Scientist: A phenylalanine, the second of an adjacent pair on a loop, stands out at this site on the DUF1499 domain-containing protein from Planctomycetota. We start with a 65-residue minibinder against it.

The target is: MFLLSLSSSRPSNLGVRDGRLAACPNTPNCVSTQAEDYEHWISPLTYQSEPSMVIETLAEIVGQLRRTRVIEKSTHYLHAEFRSGFFRFVDDVEFYVEAESGRVHFRSASRVGRSDIGTNRTRMELIRKRFQAIQSTEIIPPNQPGTQCSLQPVR

The starting binder is: NKLSPAAQAILRAAIEYFLRVYNKVEAARAAAEESGSKEDIQEWENLALDLQTEGRDIINFVDMQ

Predicted starting complex, target first:
Amino acid sequence: MFLLSLSSSRPSNLGVRDGRLAACPNTPNCVSTQAEDYEHWISPLTYQSEPSMVIETLAEIVGQLRRTRVIEKSTHYLHAEFRSGFFRFVDDVEFYVEAESGRVHFRSASRVGRSDIGTNRTRMELIRKRFQAIQSTEIIPPNQPGTQCSLQPVR
Amino acid sequence: NKLSPAAQAILRAAIEYFLRVYNKVEAARAAAEESGSKEDIQEWENLALDLQTEGRDIINFVDMQ
């Protein structure tokens, strides 16, 4: 049981190369905003703030989910590992903030197994929902003190 | 070597248990969206995703045997 989890090593194809995240494998346990087939494709996020603020917001949202660990975080890139509770299987989530396009590309992929029963897509749609809620902050009344990024979400 | 028939039966029962718990969690999440706070909704969403993930892993473990 735990031997599969312990033997699961971090893939060597993580990161951004020439504006692209790694391609999905032929298994239905990966979603990517840069995939060319509908089975693996998922739409990018949109952003209007600075790339580093986008990354910080995504890191915060990822931290709200269970058993996550941020592995790498930079101005335009975020990699987090999501580990299941019992079998300790790992999914890798990567975000790439494409400069000046208003798009955040991402990839969510399981390291082992063939099917994810939609788990990678469900995870990324949940992250999208929370990201959009933060980006869609309503107009703040005059003289509101402090920051609003950590306060009540839009109702 | 494959898992014994008894071990496979136990794992299938575990999958059924996870599905029953998942359905109750989804009902609670839906109820929270009608009347609950955003924090309550997010807590139920996190749990639902977690249960989906655990169910996926049981299925993959059986398939790997």
């Amino acid at each position: 049981m735990f031997l599969l989890s312990l033997s699961s090593s971090r893939p060597s194809n993580l990161g951004v190369r020439d504006g692209r995240l790694a391609a999905c494998p032929n298994t239905p346990n990966c979603v990517s905003t840069q995939a060319e087939d509908y089975e693996h494709w998922i739409s990018p996020l949109t952003y209007q703030s600075e790339p580093s603020m986008v990354i910080e917001t995504l890191a915060e949202i990822v931290g709200q989910l269970r058993r996550t660990r941020v592995i790498e975080k930079s101005t335009h890139y975020l990699h987090a590992e999501f580990r299941s509770g019992f079998f300790r299987f790992v999914d890798d989530v990567e975000f790439y903030v494409e400069a000046e396009s208003g798009r955040v590309h991402f990839r969510s992929a399981s390291r082992v197994g063939r099917s994810d029963i939609g788990t990678n897509r469900t995870r990324m749609e949940l992250i999208r929902k929370r990201f959009q809620a933060i980006q869609s902050t309503e107009i703040i009344p005059p003289n509101q003190p402090g920051t609003q990024c950590s306060l009540q979400p839009v109702r | 070597n494959k898992l014994s028939p008894a071990a496979q039966a136990i794992l299938r029962a575990a999958i059924e248990y996870f599905l029953r718990v998942y359905n109750k969690v989804e009902a609670a999440r839906a109820a929270a969206e009608e009347s609950g706070s955003k924090e309550d909704i997010q807590e139920w969403e996190n749990l639902a995703l977690d249960l989906q993930t655990e169910g996926r892993d049981i299925i993959n473990f059986v398939d790997m045997q």

How do they meet?

Colleague: That residue is the target's F87. The binder's second helix runs past it and along a surface rich in arginine. All the structures and binding effects we discuss are computed, not measured.

Scientist: The first candidate has E43->W and E45->W, both in the second helix. What happens?

Colleague: Predicted binding is much weaker. The binder's E45 forms salt bridges with the target's K129 and R130. Tryptophan lies against T122, L126 and K129 but cannot pair with their positive neighborhood in the same way, and nearby hydrogen bonds disappear. Binder position 43 loses its faint contact with the target's R66. Lost charge is a plausible cause, though the substitutions aren't separated.

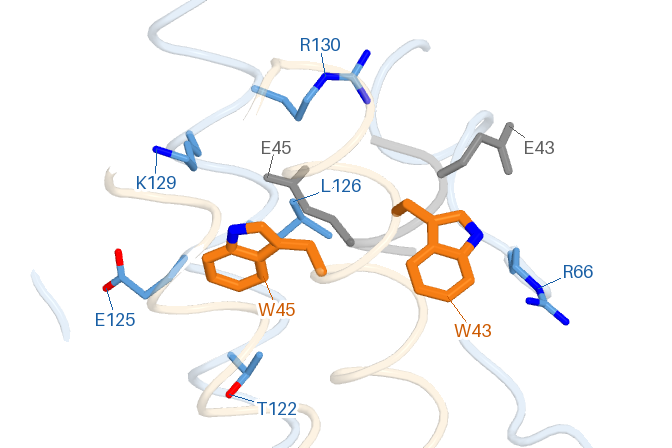
E43->W and E45->W near the target's R66, L126, K129 and R130, with old side chains gray, new ones orange and target residues blue. These views use one predicted model apiece and draw its polar contacts as dashes; a bond that most other predictions lack is treated as absent in the text.

Scientist: What about D50->Y, further along that helix?

Colleague: It is predicted to destabilize the complex greatly. The binder's D50 forms a salt bridge with the target's R67. Tyrosine rests against R66 and R67 without a charge, and the binder's E54 loses its own bridge to R67.

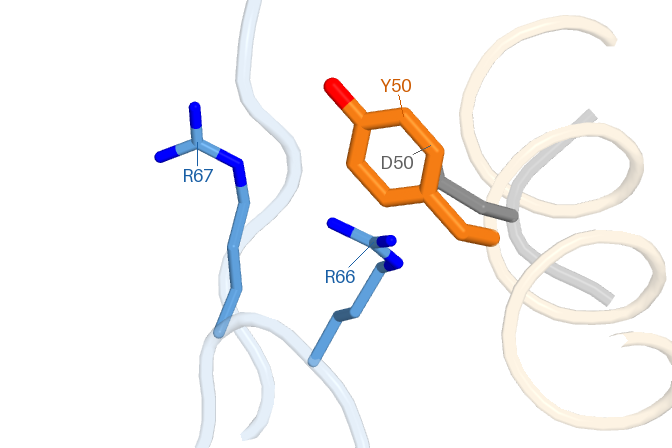
D50->Y beside the target's R66 and R67.

Scientist: And a small side chain there, D50->A?

Colleague: Predicted binding is reduced. Alanine only grazes the target's R66, and again R67 loses its pairing with binder positions 50 and 54. Since both large and small replacements fall behind, I infer that the carboxylate matters.

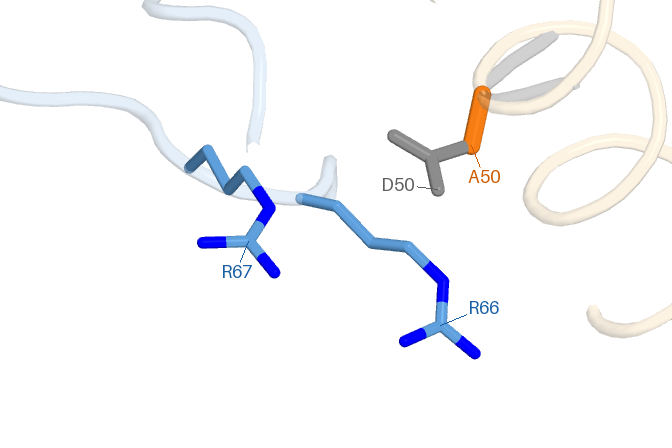
D50->A with the target's R66 and R67.

Scientist: How does Q65->N do, at the binder's C-terminus?

Colleague: It comes out ahead in the prediction and becomes the running best. Neither amide keeps a lasting contact with the target, and the binder's D57 stops resting on the target's F87. The contacts don't explain the gain.

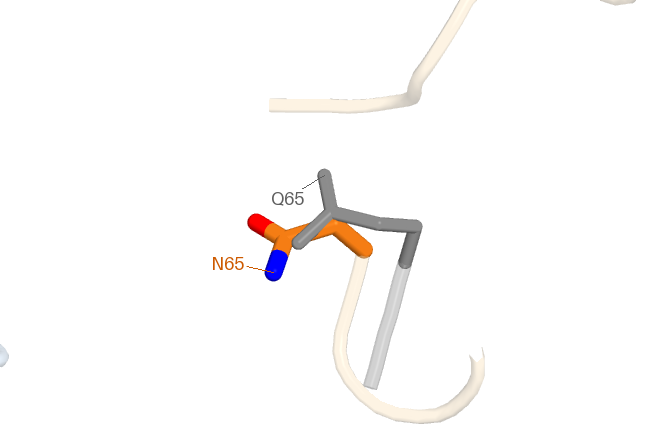
Q65->N, with no target residue close enough to draw.

Scientist: On that background, what do E45->S and L47->F do?

Colleague: Together they are predicted to impair binding severely. Serine still touches the target's L126 but gives up the salt bridges to K129 and R130. Binder position 47 only brushes the target's R66, whether leucine or phenylalanine, so the extra bulk adds little contact.

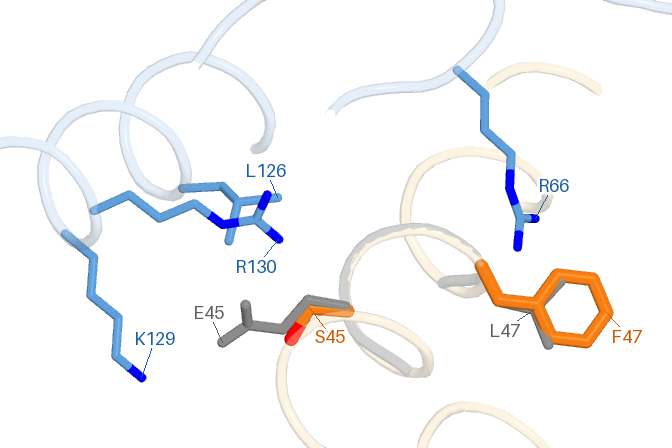
E45->S and L47->F near the target's R66, L126, K129 and R130.

Scientist: Suppose E45->S comes with I58->V instead?

Colleague: That candidate falls far behind in the prediction. Valine keeps isoleucine's contact with the target's F87, while serine loses the same salt bridges. The binder's E45 is never replaced alone, but it is the common factor in these large losses, which suggests that K129 and R130 need an acidic partner.

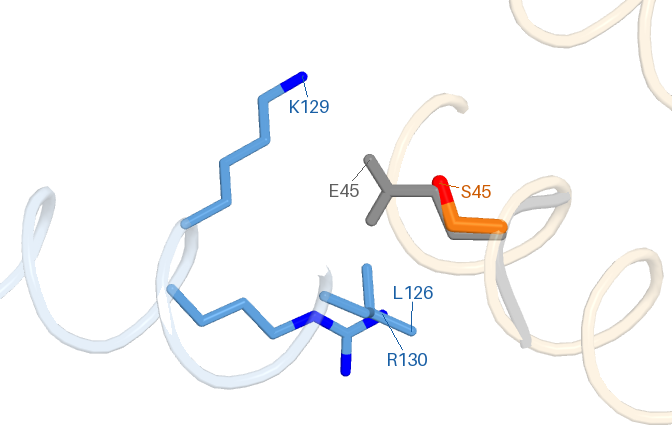
E45->S facing the target's L126, K129 and R130.

Scientist: What of R56->E with M64->L, in the middle and at the end of the second helix?

Colleague: Predicted binding is weaker. The binder's R56 forms salt bridges with the target's D91 and D116 and a hydrogen bond with S110. Glutamate hydrogen-bonds to T119 and the I117 backbone, but puts negative charge near those aspartates. Leucine makes firmer contact with the target's F89 than methionine does. I suspect the charge reversal, although the pair leaves that open.

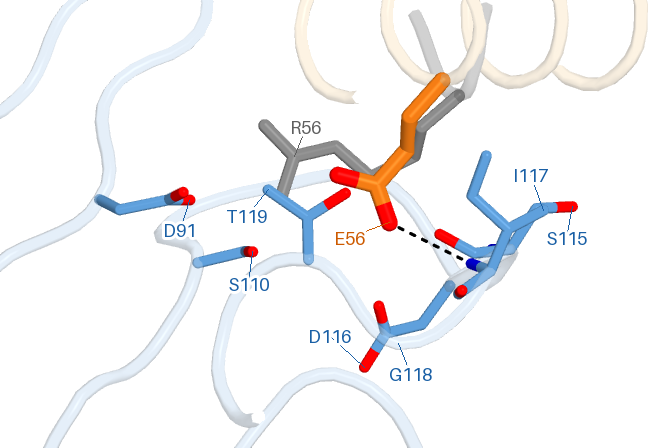
R56->E among the target's D91, S110, D116, I117 and T119.

Scientist: Does A27->G, in the first helix, matter?

Colleague: Yes, predicted binding is reduced. Neither residue holds on to the target, yet the binder's E54 and I58 lose contact with the target's S84 and F87, respectively. Glycine favors helices less than alanine does, so it may loosen the scaffold.

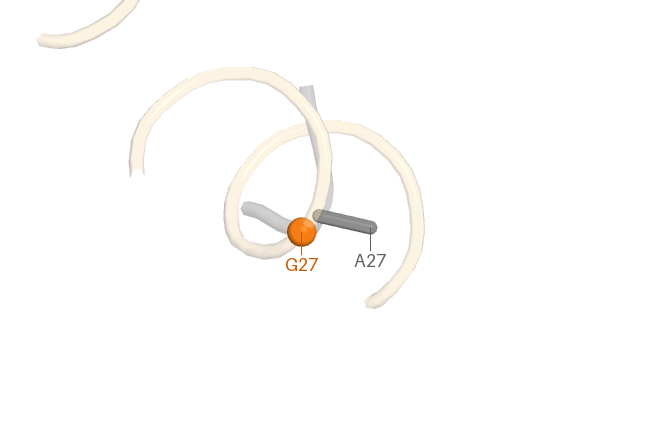
A27->G, with no target residue near enough to be shown.

Scientist: And E33->Q in the first helix with F61->M in the second?

Colleague: They are predicted to destabilize the complex. Glutamine turns a salt bridge with the target's K129 into a glancing contact. Methionine keeps phenylalanine's contact with the target's F87 and reaches F89 too, but it is more flexible and not aromatic. Either substitution could be responsible.

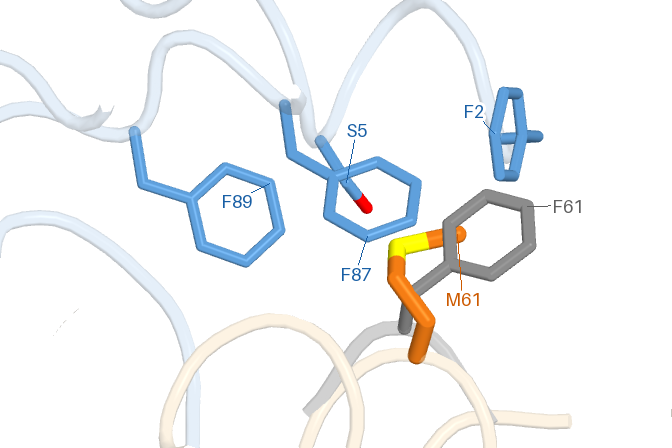
F61->M near the target's F87 and F89.

Scientist: What does L49->H do in the second helix?

Colleague: It is predicted to impair binding. Leucine sits against the target's T122 and R123. Histidine touches F82 and hydrogen-bonds to R123, but leaves T122. A nonpolar side chain may suit this spot better, since burying polar atoms has a cost that a hydrogen bond need not repay.

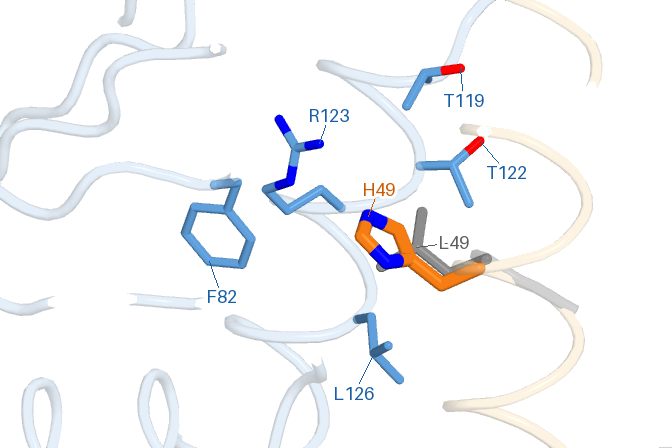
L49->H among the target's F82, T122 and R123.

Scientist: N46->Q adds just a methylene. How does it fare?

Colleague: It comes out behind in the prediction. The binder's N46 hydrogen-bonds to the target's R130 and the backbone of its Q64. Glutamine gives these up, lying against the target's L65 and R66 and bonding to the R66 backbone. The shorter amide seems better placed to span the original partners.

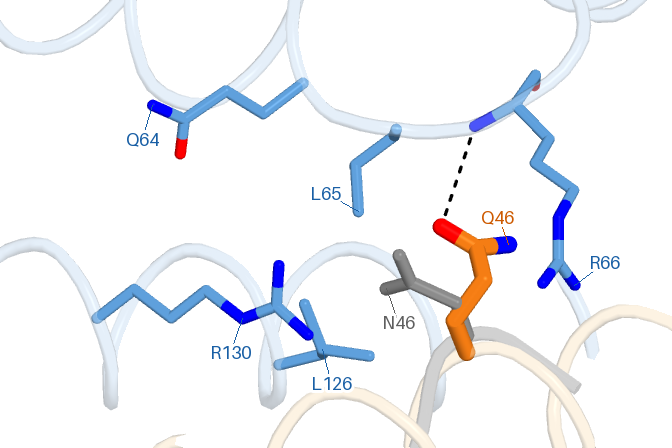
N46->Q near the target's Q64, L65, R66 and R130.

Scientist: What about R56->N by itself?

Colleague: Predicted binding is weaker than for the running best. Asparagine hydrogen-bonds to the target's S115 and still touches D116 and I117, but the salt bridges and the S110 hydrogen bond are gone. Along with the glutamate candidate, this suggests that arginine's reach and charge suit the pocket, despite the target's positive R123 nearby.

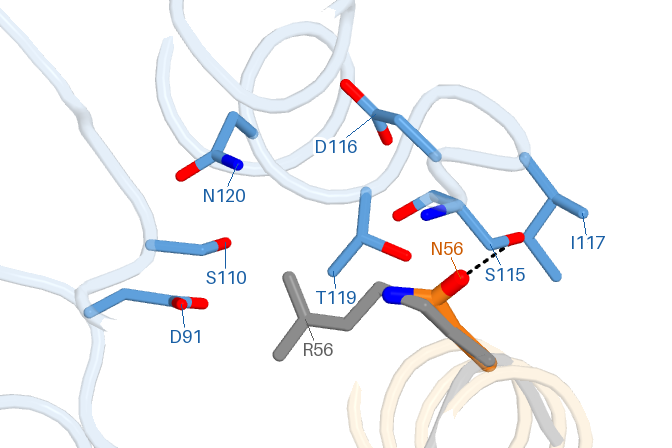
R56->N among the target's D91, S110, S115, D116 and I117.

Scientist: Next come Q42->N and M64->F, toward opposite ends of the second helix. What is the result?

Colleague: Predicted binding is greatly improved, and this is the new running best. Asparagine keeps glutamine's contact and backbone hydrogen bond with the target's R130. Where methionine only skims the target's F89 and G113, phenylalanine settles against both and L3. The first helix also engages, with the binder's I10 on the target's F87, and A13 and A14 on F86, though the binder's E33 loses its salt bridge. More buried nonpolar surface may explain the gain, but the credit belongs to the pair.

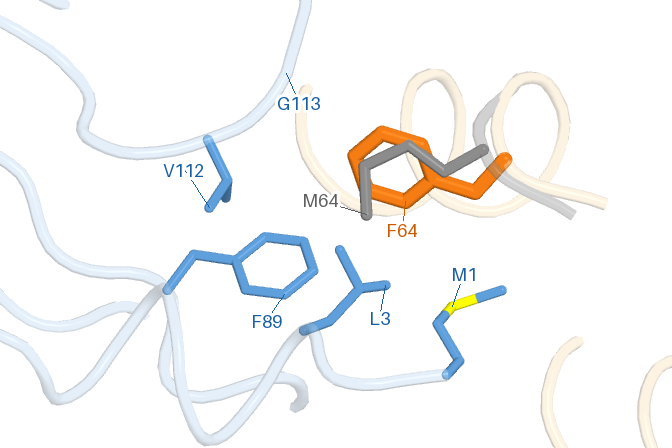
M64->F beside the target's L3, F89 and G113.

Scientist: What if F64->M restores the methionine, alongside A13->S in the first helix?

Colleague: Predicted binding is about unchanged, so the running best stays. Serine touches the target's F86 as alanine does. Methionine lies against the target's F89 and V112, letting go of L3 and G113. That cautions against attributing the earlier gain to the aromatic ring alone.

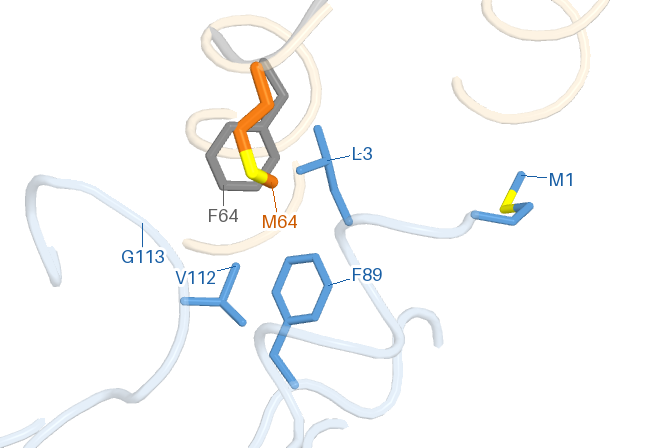
F64->M near the target's L3, F89, V112 and G113.

Scientist: How about Q52->M, midway along the second helix?

Colleague: It comes out level in the prediction and isn't kept. Glutamine hydrogen-bonds to the target's T122 and the I117 backbone, whereas methionine nestles against G118, T119 and T122. Nonpolar contact apparently makes up for the lost bonds.

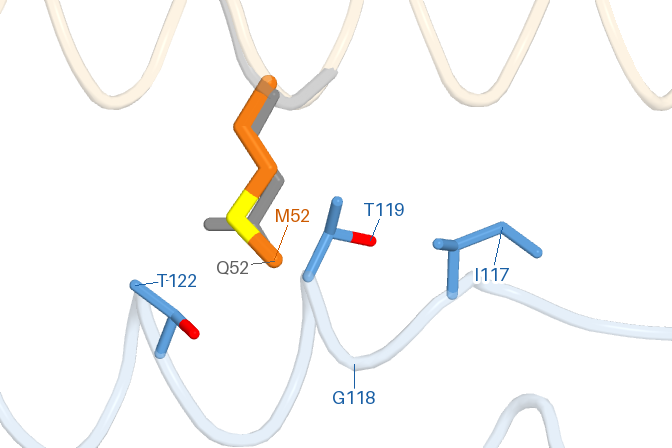
Q52->M with the target's I117, G118, T119 and T122.

Scientist: And N65->S at the binder's tip?

Colleague: Predicted binding hardly changes, and asparagine stays. Neither side chain has a persistent partner on the target, so this position shows no preference between these small polar residues.

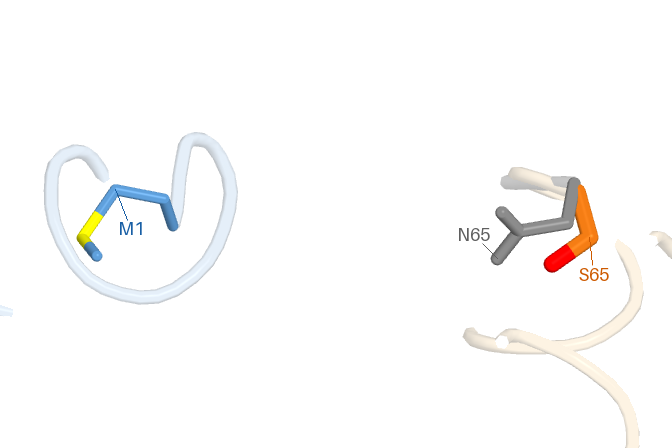
N65->S with the target's M1.

Scientist: What does L49->F give?

Colleague: Predicted binding is much the same, so leucine remains. Phenylalanine keeps the contacts with the target's T122 and R123 and adds T119, which the binder's Q52 and R56 now touch too. Given the histidine result, the spot seems to accept a ring if it is nonpolar, though the background differs.

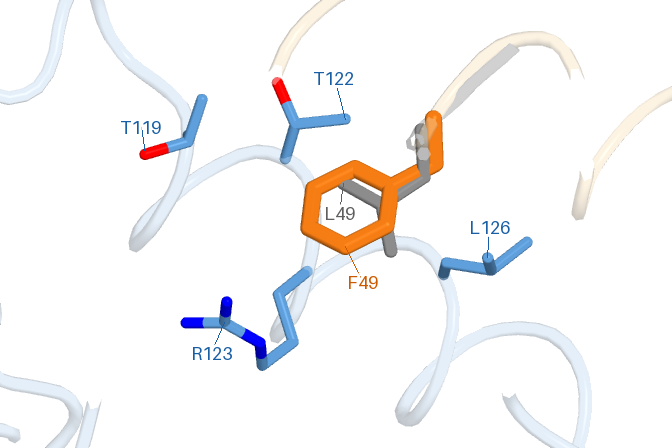
L49->F against the target's T119, T122 and R123.

Scientist: And N42->D?

Colleague: It ties with the running best in the prediction and isn't carried forward. Aspartate keeps the contact and backbone hydrogen bond with the target's R130 and adds a salt bridge. Perhaps that adds little because the binder's E45 already pairs with this arginine.

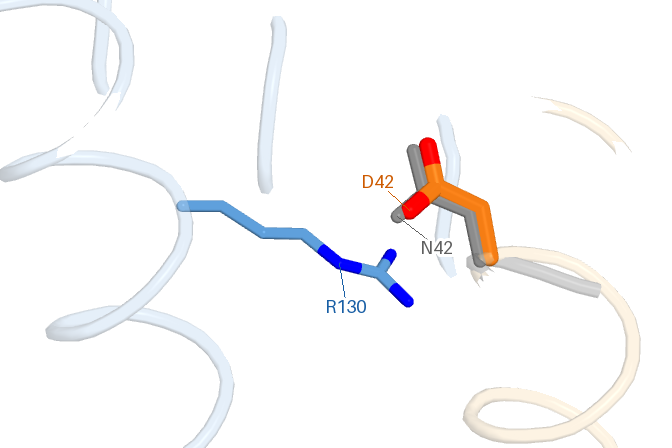
N42->D beside the target's R130.

Scientist: Which design is best overall, then?

Colleague: The one carrying Q42->N, M64->F and Q65->N. Its predicted binding is far stronger than the starting design's, and its interface is modelled with confidence.

Its sequence is: NKLSPAAQAILRAAIEYFLRVYNKVEAARAAAEESGSKEDINEWENLALDLQTEGRDIINFVDFN

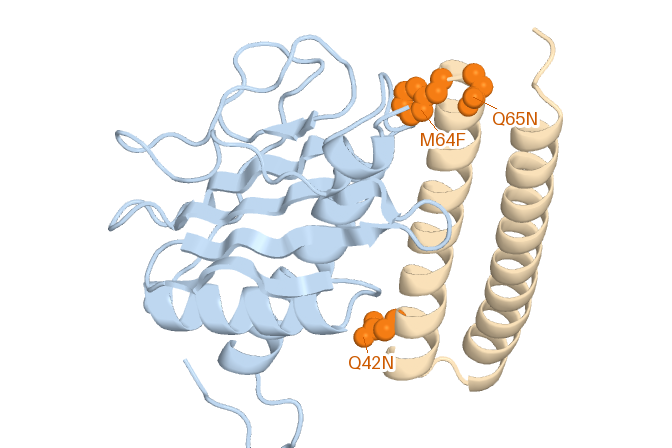
The whole final complex, with the target pale blue, the binder pale orange and side chains that differ from the start as orange spheres.

Scientist: So what does this target want from a binder?

Colleague: The predictions favor matched charges along the second helix. Keep the binder's D50 and E54 facing the target's R67, an acid at binder position 45 for K129 and R130, and arginine at 56 for D91 and S110. The short amide of the binder's N46 suits the gap between the target's R130 and Q64 backbone.

They also favor nonpolar cover for the target's F86, F87 and F89, supplied in the best design by the binder's I10, A13, A14, Y17, F61 and F64. There is latitude at some binder positions: leucine or phenylalanine at 49, glutamine or methionine at 52, asparagine or aspartate at 42, asparagine or serine at 65, and apparently methionine at 64.

On these predictions, avoid removing the charges at binder positions 45, 50 and 56, lengthening the amide at 46, or placing histidine at 49 or glycine at 27. An added contact is no guarantee of a predicted gain, especially when it costs an existing salt bridge.